The target is an HPt domain-containing protein from Rhodobacterales.

Target sequence: MIDWTRVEELRDEIGADCFDEVVNLFLAEAGDVVTRLRDNPDVSRLAVDLHFLKGGVLNLGFVAVSHLCTEGESLASSGQGDRFDITALVTTYEQSRLAFLTEYQSRLAVRASAG

Starting binder: NNKNVKFSALLEDFLKSFIDVSVRRVARREGLEELAELATRTFKNSIEKEGLGAFDKLREVFEDFLKSGEISEEVFKQLMEALEKGLEIAKKAQ

Structure prediction before any mutation:
Amino acid sequence: MIDWTRVEELRDEIGADCFDEVVNLFLAEAGDVVTRLRDNPDVSRLAVDLHFLKGGVLNLGFVAVSHLCTEGESLASSGQGDRFDITALVTTYEQSRLAFLTEYQSRLAVRASAG
Amino acid sequence: NNKNVKFSALLEDFLKSFIDVSVRRVARREGLEELAELATRTFKNSIEKEGLGAFDKLREVFEDFLKSGEISEEVFKQLMEALEKGLEIAKKAQ
Repeated sequence: MIDWTRVEELRDEIGADCFDEVVNLFLAEAGDVVTRLRDNPDVSRLAVDLHFLKGGVLNLGFVAVSHLCTEGESLASSGQGDRFDITALVTTYEQSRLAFLTEYQSRLAVRASAG
Repeated sequence: NNKNVKFSALLEDFLKSFIDVSVRRVARREGLEELAELATRTFKNSIEKEGLGAFDKLREVFEDFLKSGEISEEVFKQLMEALEKGLEIAKKAQ
């Protein structure tokens, strides 16, 4: 789920061209973290990785991912990081990324998706 | 006067995130965790009170690390590019 109101407000404040650059940066950095968590999970780095991911994706409106990151940070800080569902995080991130990019294109194309 | 302009909460949160991401990206590659922590904390503490002036405080952190020899000219240049991009975004939003 994407908080499009927040996304559009931010884009209006910083300008569409700058926002596109920020989207590319945050998706690239978030993607690198998610790939590392999927392919080579390291529970000792979990809290740091999730904090970084949360900060980046919240500006893109990825509220479901942000919620999971908060849950994972809590588990890690209580010594229960090995109980965090990394698969759910990865799945939710990829679903959010797809929904974001699909809707983002439609919104930039001035509602062309109505057809 | 631009140095003291207050940002919206949305823009302030974004600028904090942008600086954190951009600085840590450089710092992780170079093993400069102390610089990243100091820069991020300095910026977060300054932006609420000083607006655009927070970028001057961030520049001072990078300059101090360069002067001490803890970062190279190339690393300093990369950090300054991130700073200038954030400053450009902040100025366009105001």

Every structure and effect described here comes from computation, and none has been confirmed by experiment.

Would you expect S17D+D20S+E50Y to help this binder engage the target? Yes, it is predicted to help. On the binder's first helix, D17 keeps serine's hydrogen bond to target N59 and adds contact with target F26. S20 grazes target F52, Y50 has no steady partner, and binder R25 picks up target A28 and D32. No single swap can claim the credit, but all three enter the template, the best design so far, on which each new candidate is built.

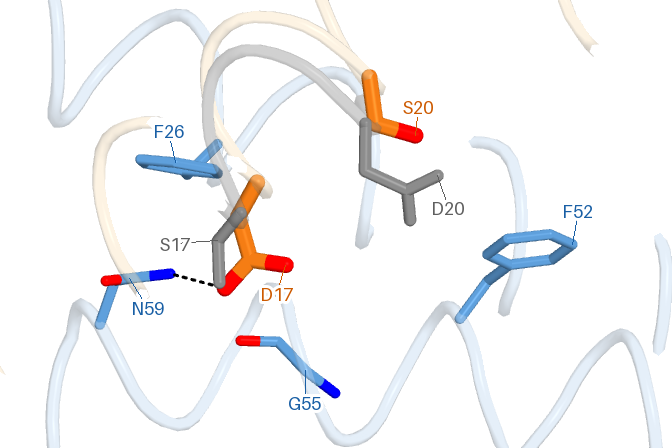
S17D and D20S near target F26, F52, G55 and N59, with old side chains in gray, new ones in orange and target residues in blue. These views use one predicted model apiece and draw its polar contacts as dashes; a bond that most other predictions lack is treated as absent in the text.

Does L11W+F18M+K85R hurt or help binding? It hurts badly in the prediction. W11 presses against target L10, E13 and I14, and R85 keeps the salt bridge to target E21. But M18 only brushes target V22 and L25, where phenylalanine sat firmly, and binder S8 loses its hydrogen bond to target E13. A flexible methionine may fill this greasy patch less well than a ring.

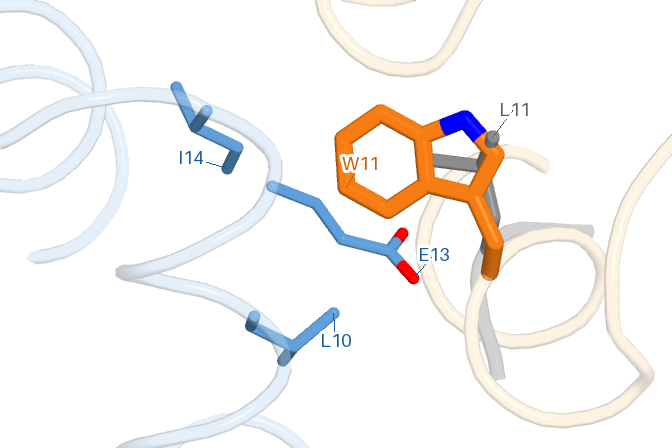
L11W beside target L10, E13 and I14.

What would you expect if L10D+R25I were applied to the template? Expect much weaker binding. Binder L10 lay against target R6, E9 and L10; aspartate pairs with R6 but brings its negative charge close to E9. Further along the helix, I25 touches target L25 and E29 but cannot form arginine's salt bridges to E29 and D32. Either trade could be costly.

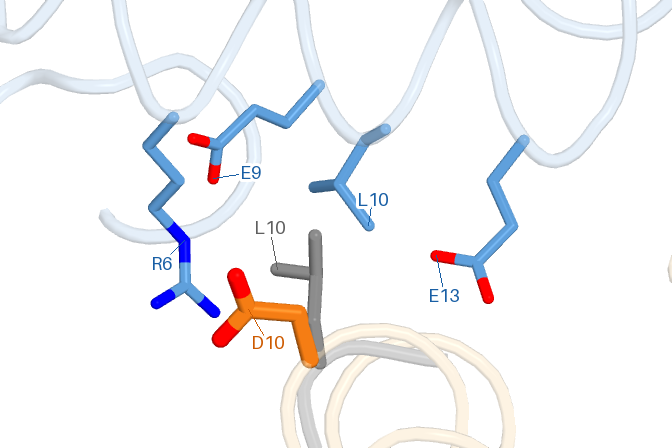
L10D among target R6, E9, L10 and E13.

Does S8T+D17L+R28K strengthen the binder's hold? No, predicted binding gets far weaker. T8, in the loop before the first helix, drops the hydrogen bond to target E13. L17 touches target F26, G56 and N59, but its side chain cannot hydrogen-bond to N59. K28 bridges to both target E29 and D32, so the lost hydrogen bonds are the likelier culprits.

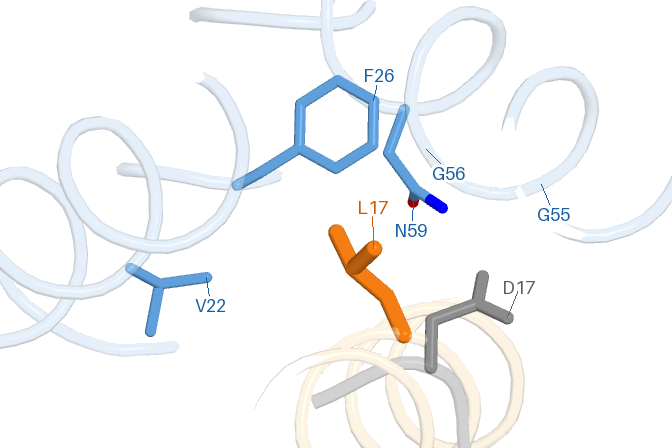
D17L with target V22, F26, G55, G56 and N59.

Is L10T+D17G+V61I worth synthesizing if the goal is tighter binding? No, it is predicted to bind much worse. T10 hydrogen-bonds to target E9 but lets go of R6, while I61, on the third helix, makes no steady contact. Glycine at 17 gives up the hydrogen bond to target N59 and most of the contact with F26, and it may also loosen the helix.

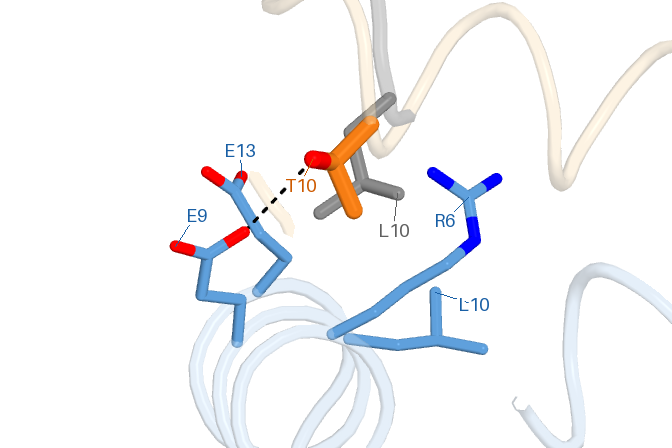
L10T near target R6, E9, L10 and E13.

Claim: T40S+T42V and the template bind about equally. True or false? True, as modelled. Both positions lie on the binder's second helix, and neither has steady target contact before or after. The template stays as it is.

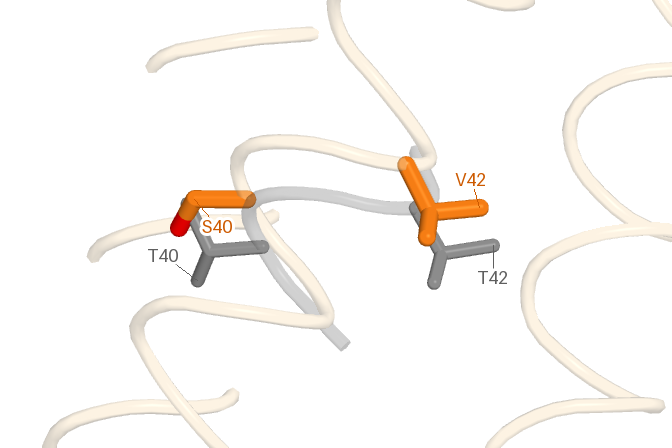
T40S and T42V, with no target residue close enough to draw.

Should D17S+V61I+K92A help the binder engage the target? No, it is predicted to hinder engagement severely. The restored serine only skims target G55 and N59, and I61 again has no partner. On the fourth helix, A92 loses lysine's salt bridge to the target's own D17. Polar links are lost in two places, and both may matter.

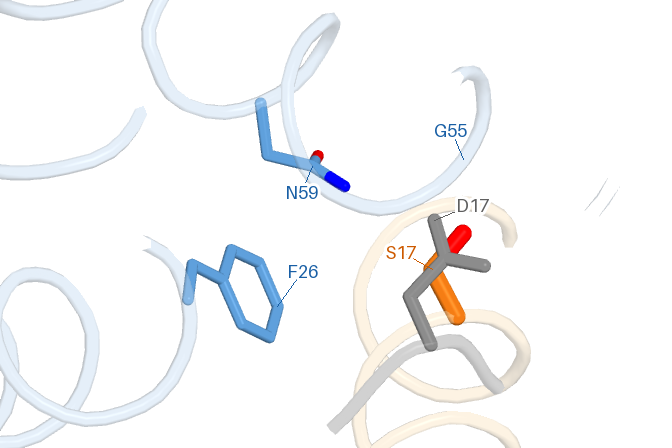
D17S near target F26, G55 and N59.

Does D17S+A93L hurt or help? It hurts, with a large predicted drop. This time S17 hydrogen-bonds to target N59 and the backbone of G55, and L93 rests on target E13 and I14. However, position 17 no longer leans on target F26, binder S8 releases E13, and binder R25 loses A28 and D32. Reaching N59 is apparently not enough, and aspartate may seat the helix better.

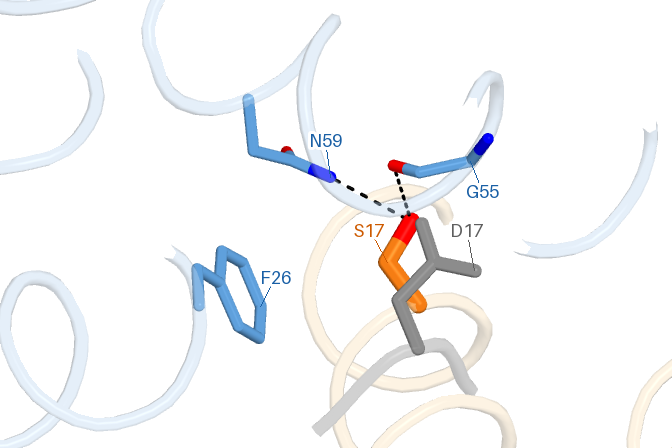
D17S alongside target F26, G55 and N59.

What would you expect from F14S+R28K+I89F? Expect far weaker binding. Binder F14 filled a hydrophobic pocket formed by target L10, I14, V22 and F26. Serine keeps only L10 and adds a hydrogen bond to N59. K28 trades the E29 salt bridge for a spot near the target's positive R36 and R45, while F89 moves from target I14 to C18 and V22. The emptied pocket is the leading suspect.

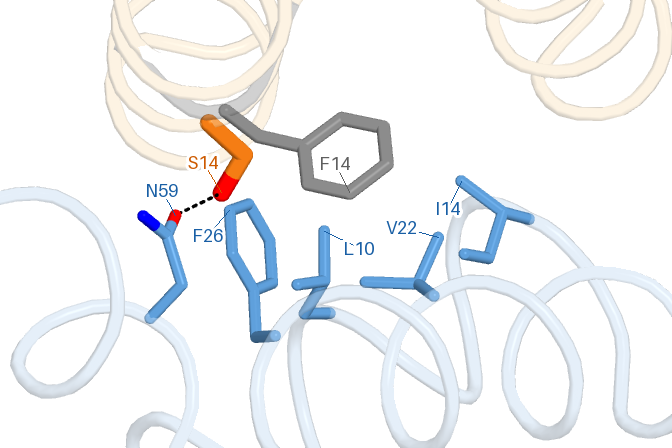
F14S with target L10, I14, V22, F26 and N59.

Does L10I+S46A+Q78L strengthen the hold? No, predicted binding stays roughly where it was, and the template is retained. I10 loses target R6 but still covers E9 and L10, suggesting that another hydrophobic residue of similar size can serve here. Positions 46 and 78 make no steady contact either way.

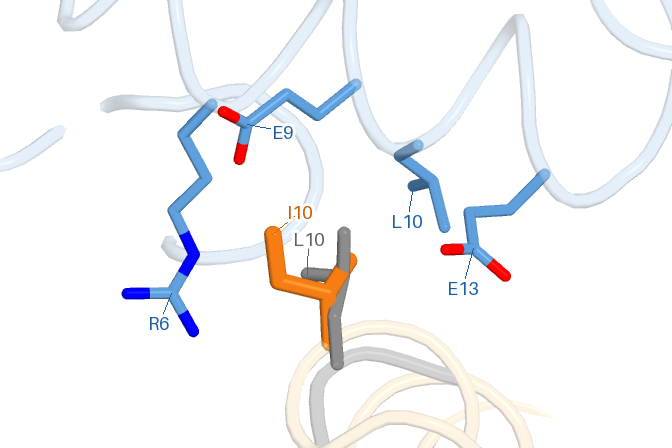
L10I beside target R6, E9, L10 and E13.

Is F14Y+F18R+R24F worth making for tighter binding? No, it is predicted to be far worse, and it yields no reliable bound structure. In the template, F14 fills the pocket, F18 covers target V22 and L25, and R24 lies on target F52. Bringing a hydroxyl and a charge to those first two greasy sites is plausibly costly, though there are no new contacts to check.

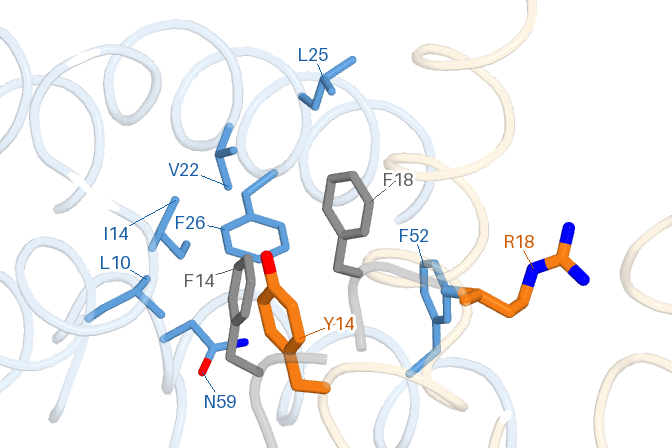
F14Y and F18R with target L10, I14, V22, L25, F26, F52 and N59.

Claim: F14Y+R24K+K92R binds about as well as the template. True or false? False; it is predicted to bind much worse, again with no trustworthy placement. The swaps at 24, which touched target F52, and 92, which paired with target D17, both preserve charge. Suspicion therefore falls on tyrosine's hydroxyl in the hydrophobic pocket, although F14Y is never tested alone.

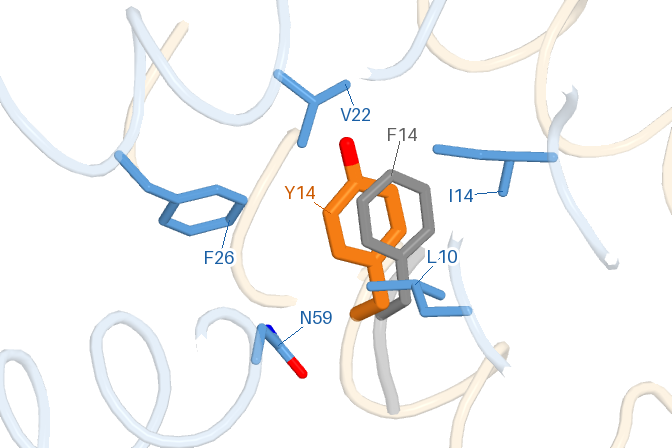
F14Y with target L10, I14, V22, F26 and N59.

Would you expect R29G+E84D to help the binder engage? Yes, the prediction improves. Neither position, one in the loop after the first helix and one on the fourth helix, has steady target contact before or after, but the binder shifts on the target. Binder S20 settles onto target F52 and binder L38 onto E21, while binder R25 loses A28 and D32 and binder K85 loses E21. These contacts don't clearly explain the gain. Both swaps join the template.

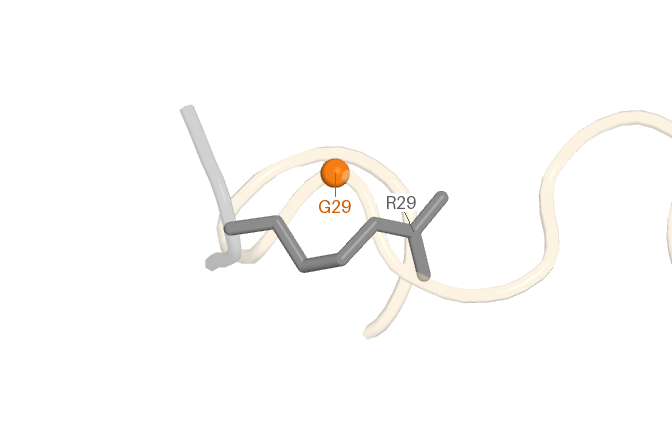
R29G, with no target residue near enough to show.

Does D13F+R25Y+R41A hurt or help? It hurts greatly in the prediction, and the complex cannot be placed with confidence. Binder D13 was just in reach of target R6, and R25 paired with target E29. R41, on the second helix, bridged to target E21 and hydrogen-bonded to the backbone of target D17. Three charged residues go at once, so the blame is hard to assign.

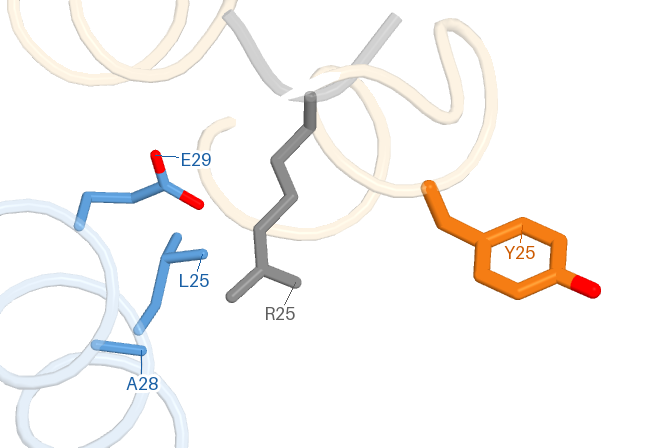
R25Y, laid onto the earlier design's pose, with target L25, A28 and E29.

What would you expect from F18A+L35I? Expect much weaker binding. I35, on the second helix, makes firmer contact with target L25, but A18 leaves that residue and only grazes F26. Binder S8 and K44 also lose their links to target E13 and D17. As with methionine and arginine, the result suggests that position 18 is best served by its ring.

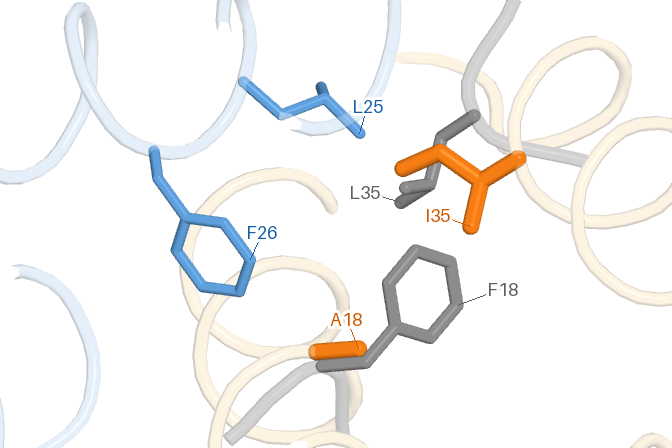
F18A and L35I beside target L25 and F26.

Does L11V+F14L+R24I strengthen the hold? No, modelled binding weakens sharply. V11 touches target E13, and L14 reaches target L10 and F26 but misses I14 and V22. I24 stays on target F52, shedding both a salt bridge to D49 and unfavorable closeness to R36 and R45. Hydrophobicity alone seems insufficient at 14, where size and shape probably count too.

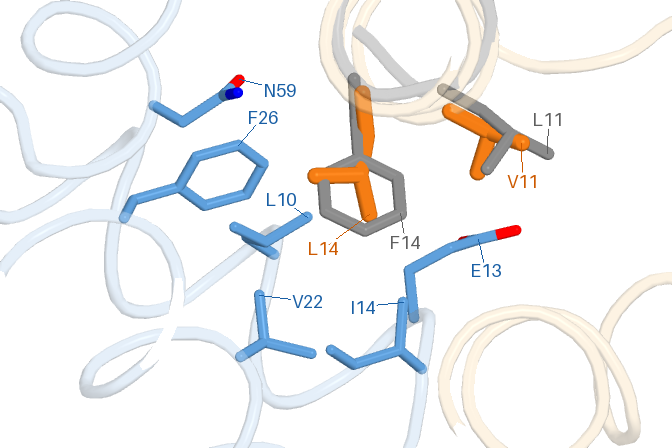
F14L and L11V with target L10, E13, I14, V22, F26 and N59.

Is R25Y+R41K+S46A worth synthesizing for tighter binding? Yes, likely so, as predicted binding improves. Y25 replaces the salt bridge to target E29 with a hydrogen bond and also lies against target L25. K41 gives up the backbone bond to target D17 but keeps the E21 bridge and touches C18, while A46 has no steady partner. Binder D13 and R24 gain salt bridges to target R6 and D32. Since Y25 is accommodated here, its earlier failure may owe more to D13F or R41A. All three swaps enter the template.

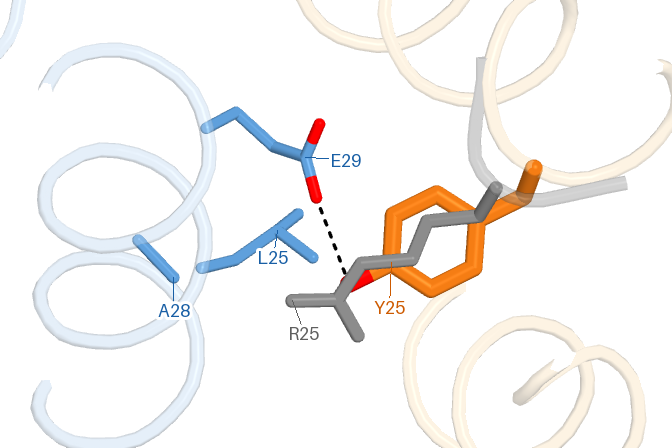
R25Y with target L25, A28 and E29.

Claim: D13G+F14G and the template bind about equally. True or false? False; the candidate is predicted to bind far worse. G13 loses the salt bridge to target R6, and G14 vacates the pocket, offering only a backbone hydrogen bond to target E13. Binder L10 also slips off target R6 and E9. Two adjacent glycines probably destabilize the helix as well.

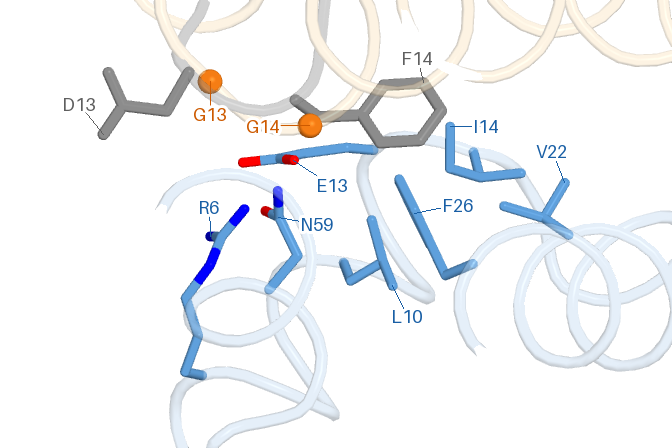
F14G and D13G with target R6, L10, E13, I14, V22, F26 and N59.

The best design overall carries S17D+D20S+R25Y+R29G+R41K+S46A+E50Y+E84D. Its modelled interface is confident, and it is predicted to bind far better than the start.

Final binder: NNKNVKFSALLEDFLKDFISVSVRYVARGEGLEELAELATKTFKNAIEKYGLGAFDKLREVFEDFLKSGEISEEVFKQLMEALDKGLEIAKKAQ

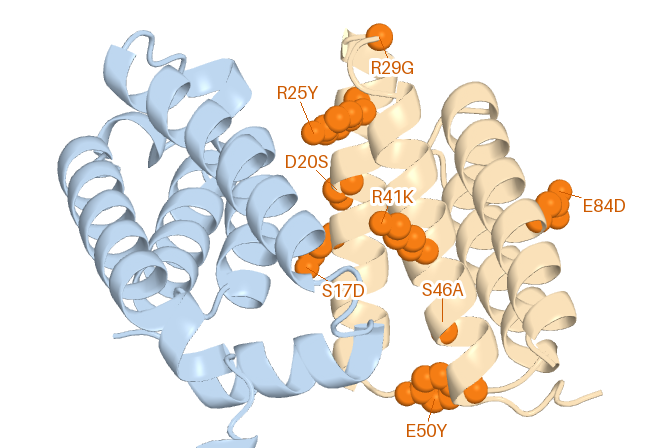
The whole final complex, with the target in pale blue, the binder in pale orange and side chains that differ from the start as orange spheres.

For this target, the predictions favor a hydrophobic stripe along the binder's first helix. That means leucine or isoleucine at 10, phenylalanine at 14 in the pocket of target L10, I14, V22 and F26, and another phenylalanine at 18 over target L25. Binder V21, never varied, extends the stripe to target F52. Aspartate is favored at 17, where it touches target F26 and hydrogen-bonds to N59, and tyrosine at 25 combines packing on target L25 with a hydrogen bond to E29.

Around that core, the predictions favor polar partners for the target's charges. Binder S8, K49 and Y50 meet target E13, binder D13 meets R6, and binder R24 and R28 meet E29. From the second helix, K41 pairs with target E21, and K44 and N45 reach target D17.

They disfavor shrinking either phenylalanine or making it polar, replacing the binder's D17, placing an acid at 10 beside target E9, and putting glycine in the middle of the binding helix. Because swaps always came in groups, these preferences are firmest at 14, 17 and 18, where several different replacements all accompany large predicted losses.